Design review of a minibinder against an SH3 domain-containing protein

The starting design was a 64-residue minibinder made of a two-stranded hairpin followed by three helices. It had no settled position on its target, an SH3 domain-containing protein from Enterobacterales, of which the sequence here may be a single domain. All structures and binding effects described below were computed, and none was measured.

Target sequence: MRIFVVLTTFLLVSFNCFSQTQCEEKDNLAQQKGVRFDSYNNGFSVTGHGRLYFYSAPDVACKNKDTFIVPGDVVNAYLDFNGYYSVMYFRGDGSQVEGWVKSSRLKENGTGNGPKQ

Starting binder sequence: EEEIVEYKGRRMALAFLAYNIALHAKKAGSEKALKNILKMAEELQKKYGKRFEEELEKALKKVQ

Predicted complex (target, then binder):
């Protein structure tokens, strides 16, 4: 029983490590293949209901349960991949959060954060 | 042409980062928020120098 518990803990840690490695690979691929937004029209508002969670990669398995935004929050998007947008969110204290969010919860708000002609 | 740089592991236009800084510096509602925005500006200034300064100057005019 004592050794069994230690072995089980090792196996669980190994699975978590593999999952994180896959999400890093998926994020790298999405960074290479994602379609870039024009910076002059990349402002989006969170719509719908409930928390909009961040993902470390554009894949359902890569959800970060601890990081989210809520309806009315505003983000700027830079990549579109696999039904997710890669976004930057500025917190009220000026710190930044980057990651992927499901694009179905985002709506263009007519703003942007880059140069226009 | 837009200059593409790497910031926090992501490739973005330098103009995009400068405009974000200008916009959020103007909108900052506290000293802490402004300090964090200026910290981001300092990081980009160190890496890109005049190229970043030019983009930031353009961005500051645009957020009026």
């Amino acid at each position: 029983m004592r050794i069994f518990v230690v072995l089980t803990t090792f196996l669980l840690v190994s699975f978590n490590c593999f999952s994180q490695t896959q999400c890093e690979e998926k994020d790298n691929l999405a960074q290479q293949k994602g379609v870039r937004f024009d910076s002059y029209n990349n402002g989006f508002s969170v719509t719908g209901h409930g928390r909009l969670y961040f993902y470390s990669a554009p894949d359902v398995a890569c959800k970060n349960k601890d990081t989210f935004i809520v309806p009315g929050d505003v983000v700027n998007a830079y990549l579109d991949f696999n039904g997710y947008y890669s976004v930057m969110y500025f917190r009220g204290d000026g710190s930044q959060v980057e990651g992927w969010v499901k694009s179905s919860r985002l709506k263009e708000n007519g703003t942007g954060n880059g140069p226009k002609q | 042409e837009e200059e593409i740089v790497e910031y926090k592991g992501r490739r973005m236009a330098l103009a995009f980062l400068a405009y974000n800084i200008a916009l959020h510096a103007k909108k900052a509602g506290s000293e802490k928020a402004l300090k964090n925005i200026l910290k981001m500006a300092e990081e980009l200034q160190k890496k890109y120098g005049k190229r970043f300064e030019e983009e930031l100057e353009k961005a500051l005019k645009k957020v009026q």

Each mutant carried one mutation in the binder and was compared with the baseline, meaning the best design up to that point.

K8Y exchanged a flexible, positively charged side chain in the hairpin loop for an aromatic one. With the baseline's position uncertain, K8 had no identifiable partner on the target. The mutant ranked lower. It could not be placed reliably either, so no contact accounted for the drop.

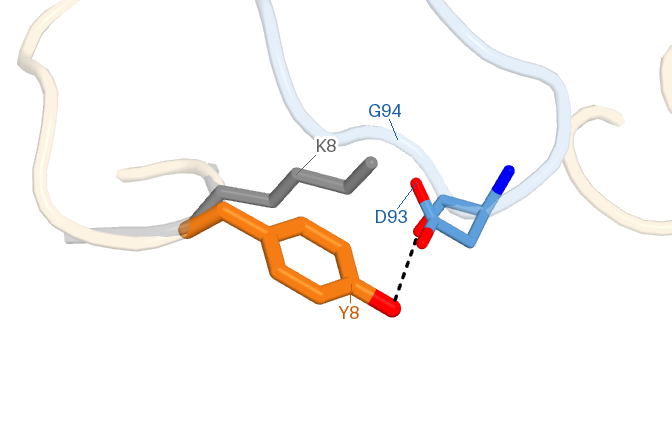
K8Y near target D93 and G94, with the old binder laid onto the new pose, the old side chain in gray, the new one in orange and target residues in blue. Throughout, dashed lines are the polar contacts of just the one model drawn; the text follows the consensus of the predictions, so the two can differ.

Y19L replaced a tyrosine in the first helix, also without known contacts, with a smaller aliphatic residue. Predicted affinity fell. The binding mode remained unresolved, leaving it unclear whether the ring or its hydroxyl was missed.

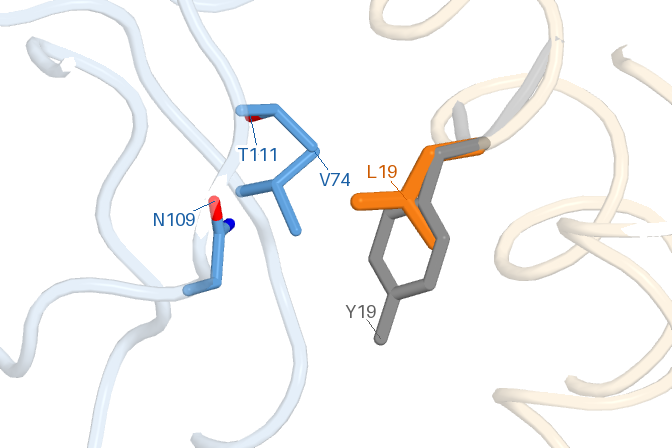
Y19L beside target V74, N109 and T111, with the old binder superimposed on the new pose.

F16T put a small, polar, beta-branched residue in the same helix, in place of a phenylalanine whose partners could not be assigned. The ranking was essentially unchanged, and the baseline was kept. Since neither design docked convincingly, this said little about what the position would need in a formed interface.

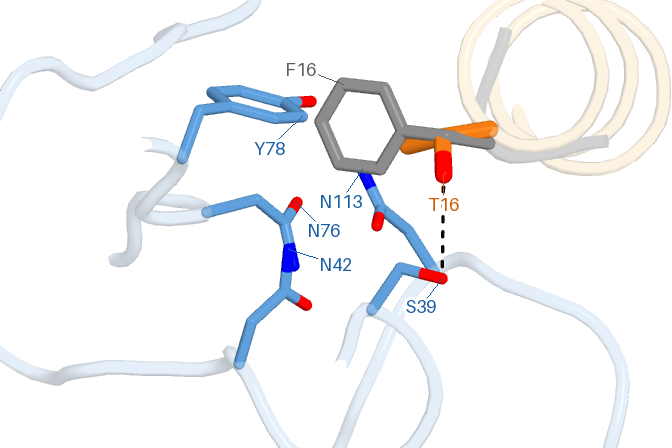
F16T with target S39, N42, N76, Y78 and N113.

R10L removed a positive charge from the second strand and left a hydrophobic side chain. No target contact could be trusted for the arginine. This mutant came out behind in the prediction, again without a dependable model of the complex to show why.

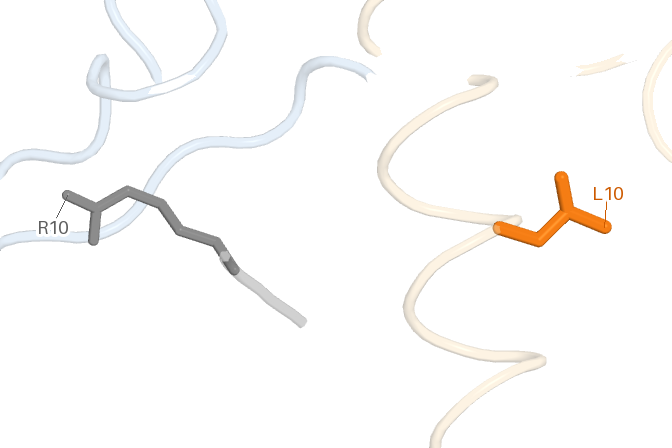
R10L, with the old binder laid onto the new pose and no target residue near enough to draw.

R11S shortened the neighboring arginine, whose contacts were equally uncertain, to serine. It ranked worse and found no definite site. Serine favors strands less than arginine does, so the hairpin may have suffered, but there was no structural evidence for that.

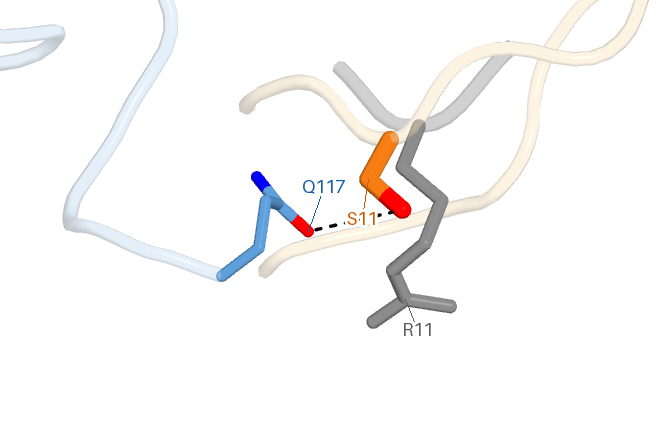
R11S near target Q117, with the old binder superimposed on the new pose.

H24A cut a histidine in the first helix back to a methyl group. Like the other starting residues, H24 had no established partner. Predicted affinity rose sharply, and the mutant became the baseline. The binder now took up a defined position, with A24 resting against target F90. A likely reading was that the bulky, polar imidazole had kept the helix away from this phenylalanine, whereas alanine allowed a close, nonpolar fit and also favored the helix itself.

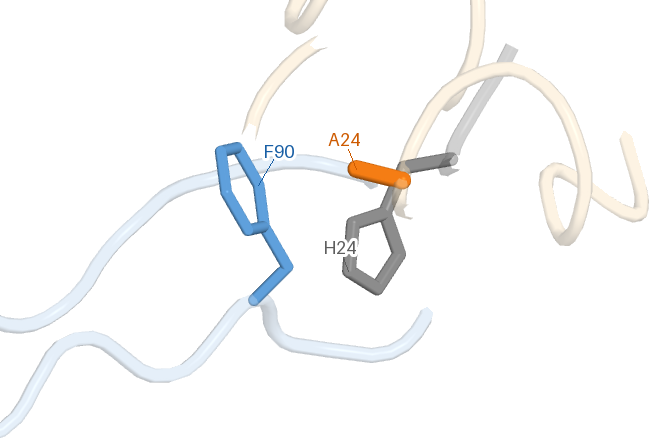
H24A next to target F90.

A33Y introduced a large aromatic residue in the second helix, where the alanine had lain against D93 in a target loop. The mutant ranked far lower. Its position on the target was no longer reliable, which suggested that there was too little room for a ring between the helix and the loop.

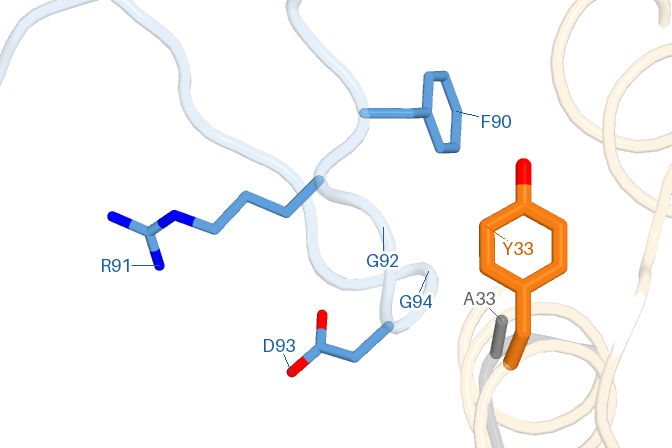
A33Y with the target stretch from F90 to G94.

A33K gave the same position a lysine, which in principle could pair with target D93, the aspartate the alanine touched. Predicted affinity dropped steeply. No trustworthy pose survived, and so no salt bridge could be claimed. With two chemically different large residues faring alike, the small size of alanine seemed to matter more than charge complementarity.

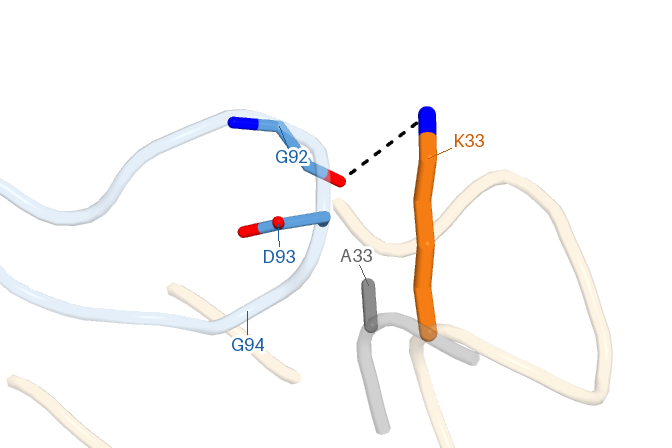
A33K beside target G92, D93 and G94.

I4V removed a single methylene from an isoleucine in the first strand that packed against target R36. The result came out far behind in the prediction, and the docking became uncertain. Isoleucine may have supplied just enough reach to cover the arginine's aliphatic stem, or helped hold the hairpin against the binder's helices. That one contact hardly explained so large an effect.

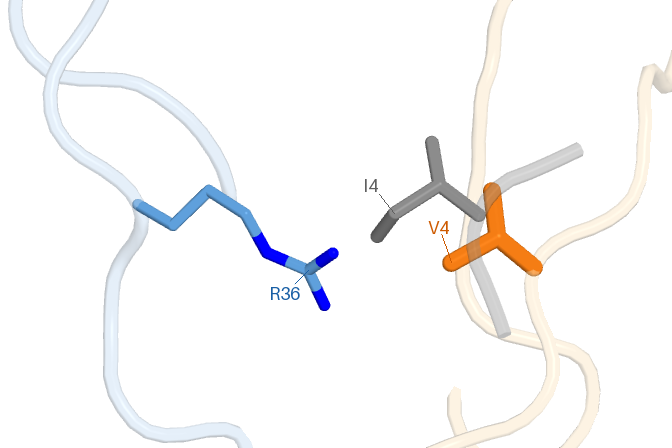
I4V next to target R36.

I37L changed the branching, but not the size, of a second-helix residue that sat on target F90 and G94. It ranked much worse, and the model lost its defined binding mode. Since leucine is about as hydrophobic as isoleucine, shape was the probable cause. A surface formed by a ring and a glycine backbone may have left little freedom to move a methyl group.

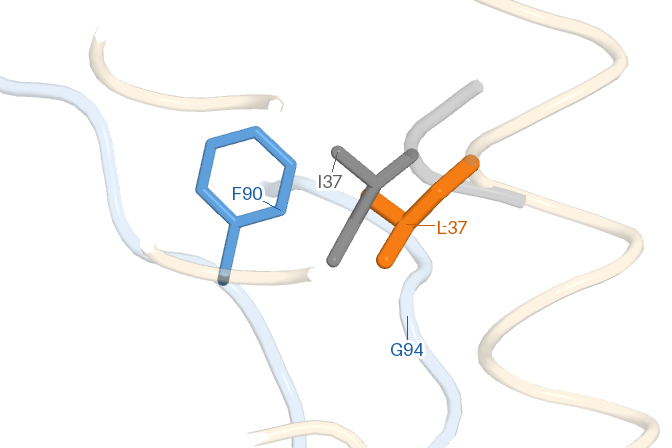
I37L with target F90 and G94.

M12Y placed an aromatic residue in the second strand, where methionine had touched target Y78, M88 and E98. The mutant ranked higher and was carried forward, together with H24A, as the new baseline. Y12 kept the packing on Y78 and M88 but did not reach E98. Elsewhere, binder L17 gained contact with target M88, while binder E2 lost its hydrogen bond to target S39, binder F16 moved off S39, and binder R10 left target E98. A rigid ring probably suited the Y78 and M88 patch better than a flexible chain, although the wider rearrangement may have contributed.

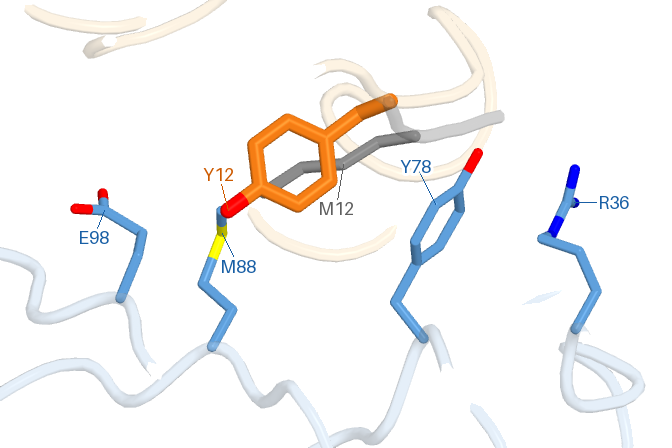
M12Y among target R36, Y78, M88 and E98.

Y7V shrank a first-strand tyrosine that both packed on target Q96 and formed a hydrogen bond with it. Predicted affinity fell heavily. Valine made neither interaction and only grazed target E98. It was presumably too short to reach the glutamine, and it had no polar group to offer in any case.

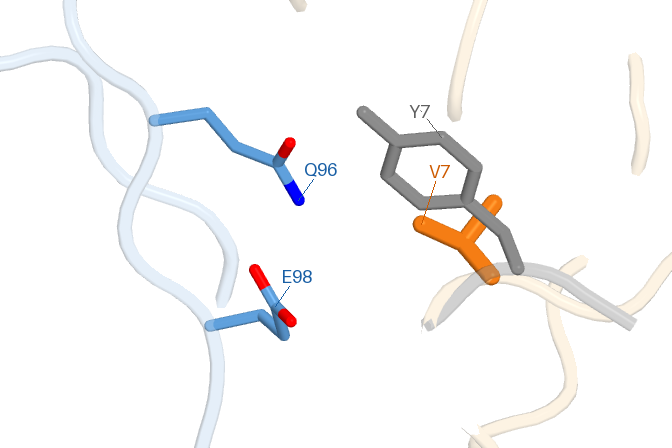
Y7V with target Q96 and E98.

Y12F took the hydroxyl off the tyrosine lying on target Y78 and M88. The two designs ranked about level, so Y12 stayed in the baseline. Phenylalanine retained both contacts and also touched target E98, and binder A13 picked up packing on Y78. This pointed to the aromatic ring as the useful feature at position 12, with the hydroxyl adding little.

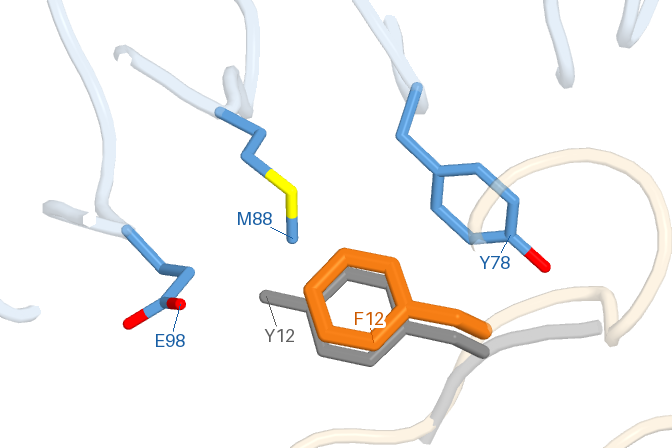
Y12F with target Y78, M88 and E98.

I37H brought a flat, polar ring to the position where isoleucine covered target F90 and G94. The mutant fell far behind in the prediction and could not be docked with confidence. Burying imidazole nitrogens there may have been costly. Polarity could not explain the earlier leucine result, however, so the more consistent inference was that the site depended on the shape of isoleucine.

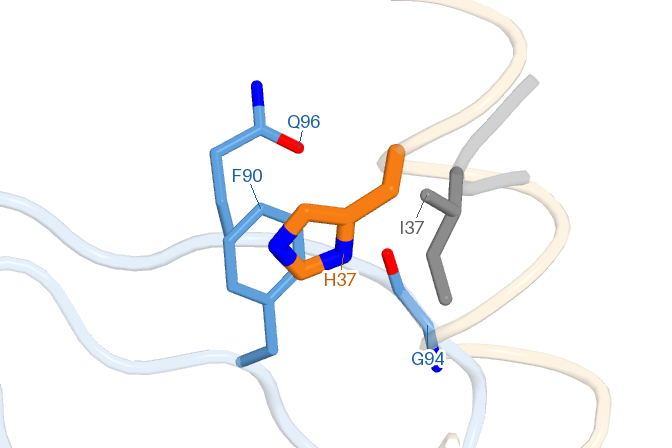
I37H near target F90, G94 and Q96, with the mutant laid onto the earlier design's pose.

A24M lengthened the first-helix residue that rested on target F90 while keeping it nonpolar. It ranked far lower. Methionine still touched F90, and binder N20 now did too, but binder F16, L17 and N20 all lost their packing on target M88. The longer side chain appeared to lever the helix off that part of the surface. Taken with the original histidine, this suggested that bulk at position 24 was unfavorable even when hydrophobic.

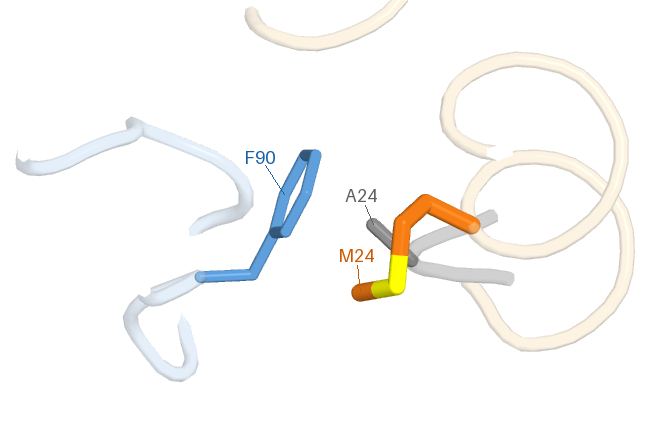
A24M next to target F90.

N36T altered a second-helix asparagine that formed a hydrogen bond to the backbone of target D93 and packed on G94. Predicted affinity held roughly steady, and the asparagine was retained. Threonine kept the G94 contact without the hydrogen bond. That bond therefore seemed dispensable, perhaps because water could satisfy the same backbone group.

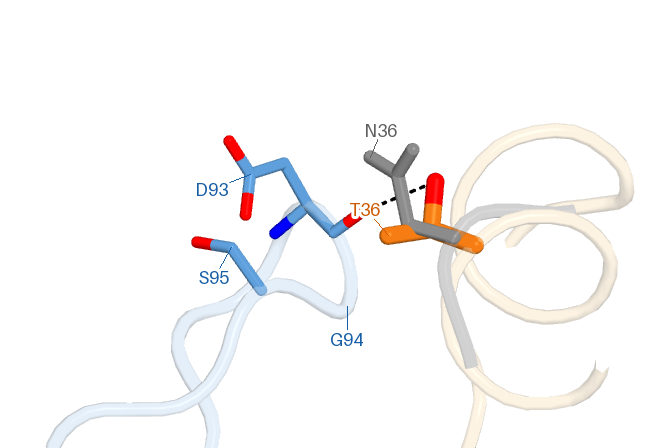
N36T with target D93, G94 and S95.

Y7K substituted a long, charged side chain for the tyrosine that lay against target Q96 and was hydrogen bonded to it. This mutant ranked much worse, with no credible placement on the target. Lysine had length and could donate hydrogen bonds, and the acidic target E98 was nearby, yet it fared poorly as valine had. The broad ring of tyrosine, possibly together with its hydroxyl, was probably what the site favored.

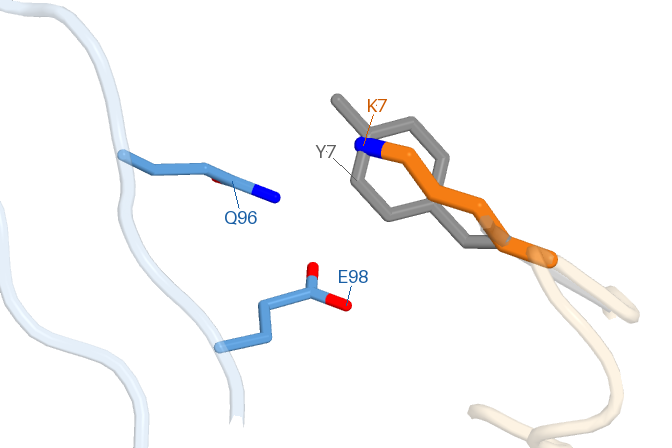
Y7K beside target Q96 and E98.

G9N added a side chain to a glycine in the hairpin loop that only brushed target Q31. Predicted affinity fell a long way, and the pose became unreliable. So slight a contact did not explain the result. Glycine may have allowed a backbone geometry that the turn needed, or left clearance beside the target helix.

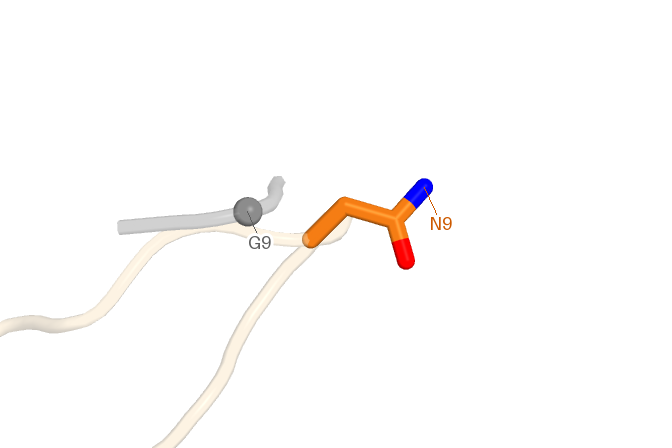
G9N, with the mutant laid onto the earlier design's pose and no target residue near enough to draw.

The best design overall carried H24A and M12Y. It ranked far higher than the start and had a confidently predicted interface.

Final binder sequence: EEEIVEYKGRRYALAFLAYNIALAAKKAGSEKALKNILKMAEELQKKYGKRFEEELEKALKKVQ

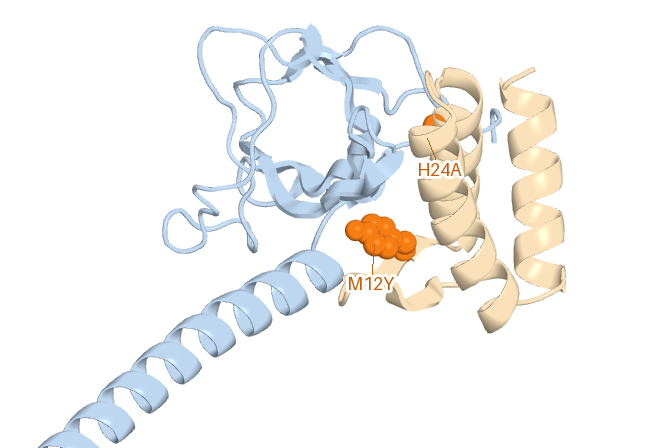
The whole final complex, with the target in pale blue, the binder in pale orange and the side chains that differ from the start as orange spheres.

In this model, the hairpin and the first two helices did most of the work. Binder Y12, F16, L17 and N20 gathered around target M88, with Y12 and F16 also on Y78 and F16 extending to N76 and A77. Binder A24, I37 and M40 covered target F90, while A33 and N36 met the D93 and G94 turn. Binder Y7 and M40 lay against target Q96.

Polar contacts anchored the hairpin. Binder E2 formed a salt bridge with target R36, and binder R10 formed one with target D27 while also packing on Q31 and hydrogen bonding to the S56 backbone. The backbones of binder R11 and A13 bonded to target Q31 and Y78, respectively. On another flank, binder Y19, L23 and K62 lay along target N113 to P115, with Y19 also touching S39. Positions 8, 10, 11, 16 and 19 were varied only before a pose emerged, so their requirements in this interface remained open, and several other contact residues were never varied.

For this target, the predictions favored a close, largely nonpolar fit over Y78, M88 and F90. On the binder, that meant an aromatic ring at position 12, either tyrosine or phenylalanine, small alanines at 24 and 33, and isoleucine at 37. They also favored keeping Y7 against target Q96, I4 against target R36 and G9 in the turn, while position 36 accepted threonine in place of asparagine. The changes to avoid were added bulk facing target F90 or D93, lysines placed at 7 or 33 merely because an acidic residue was near, and even the conservative swaps I4V and I37L.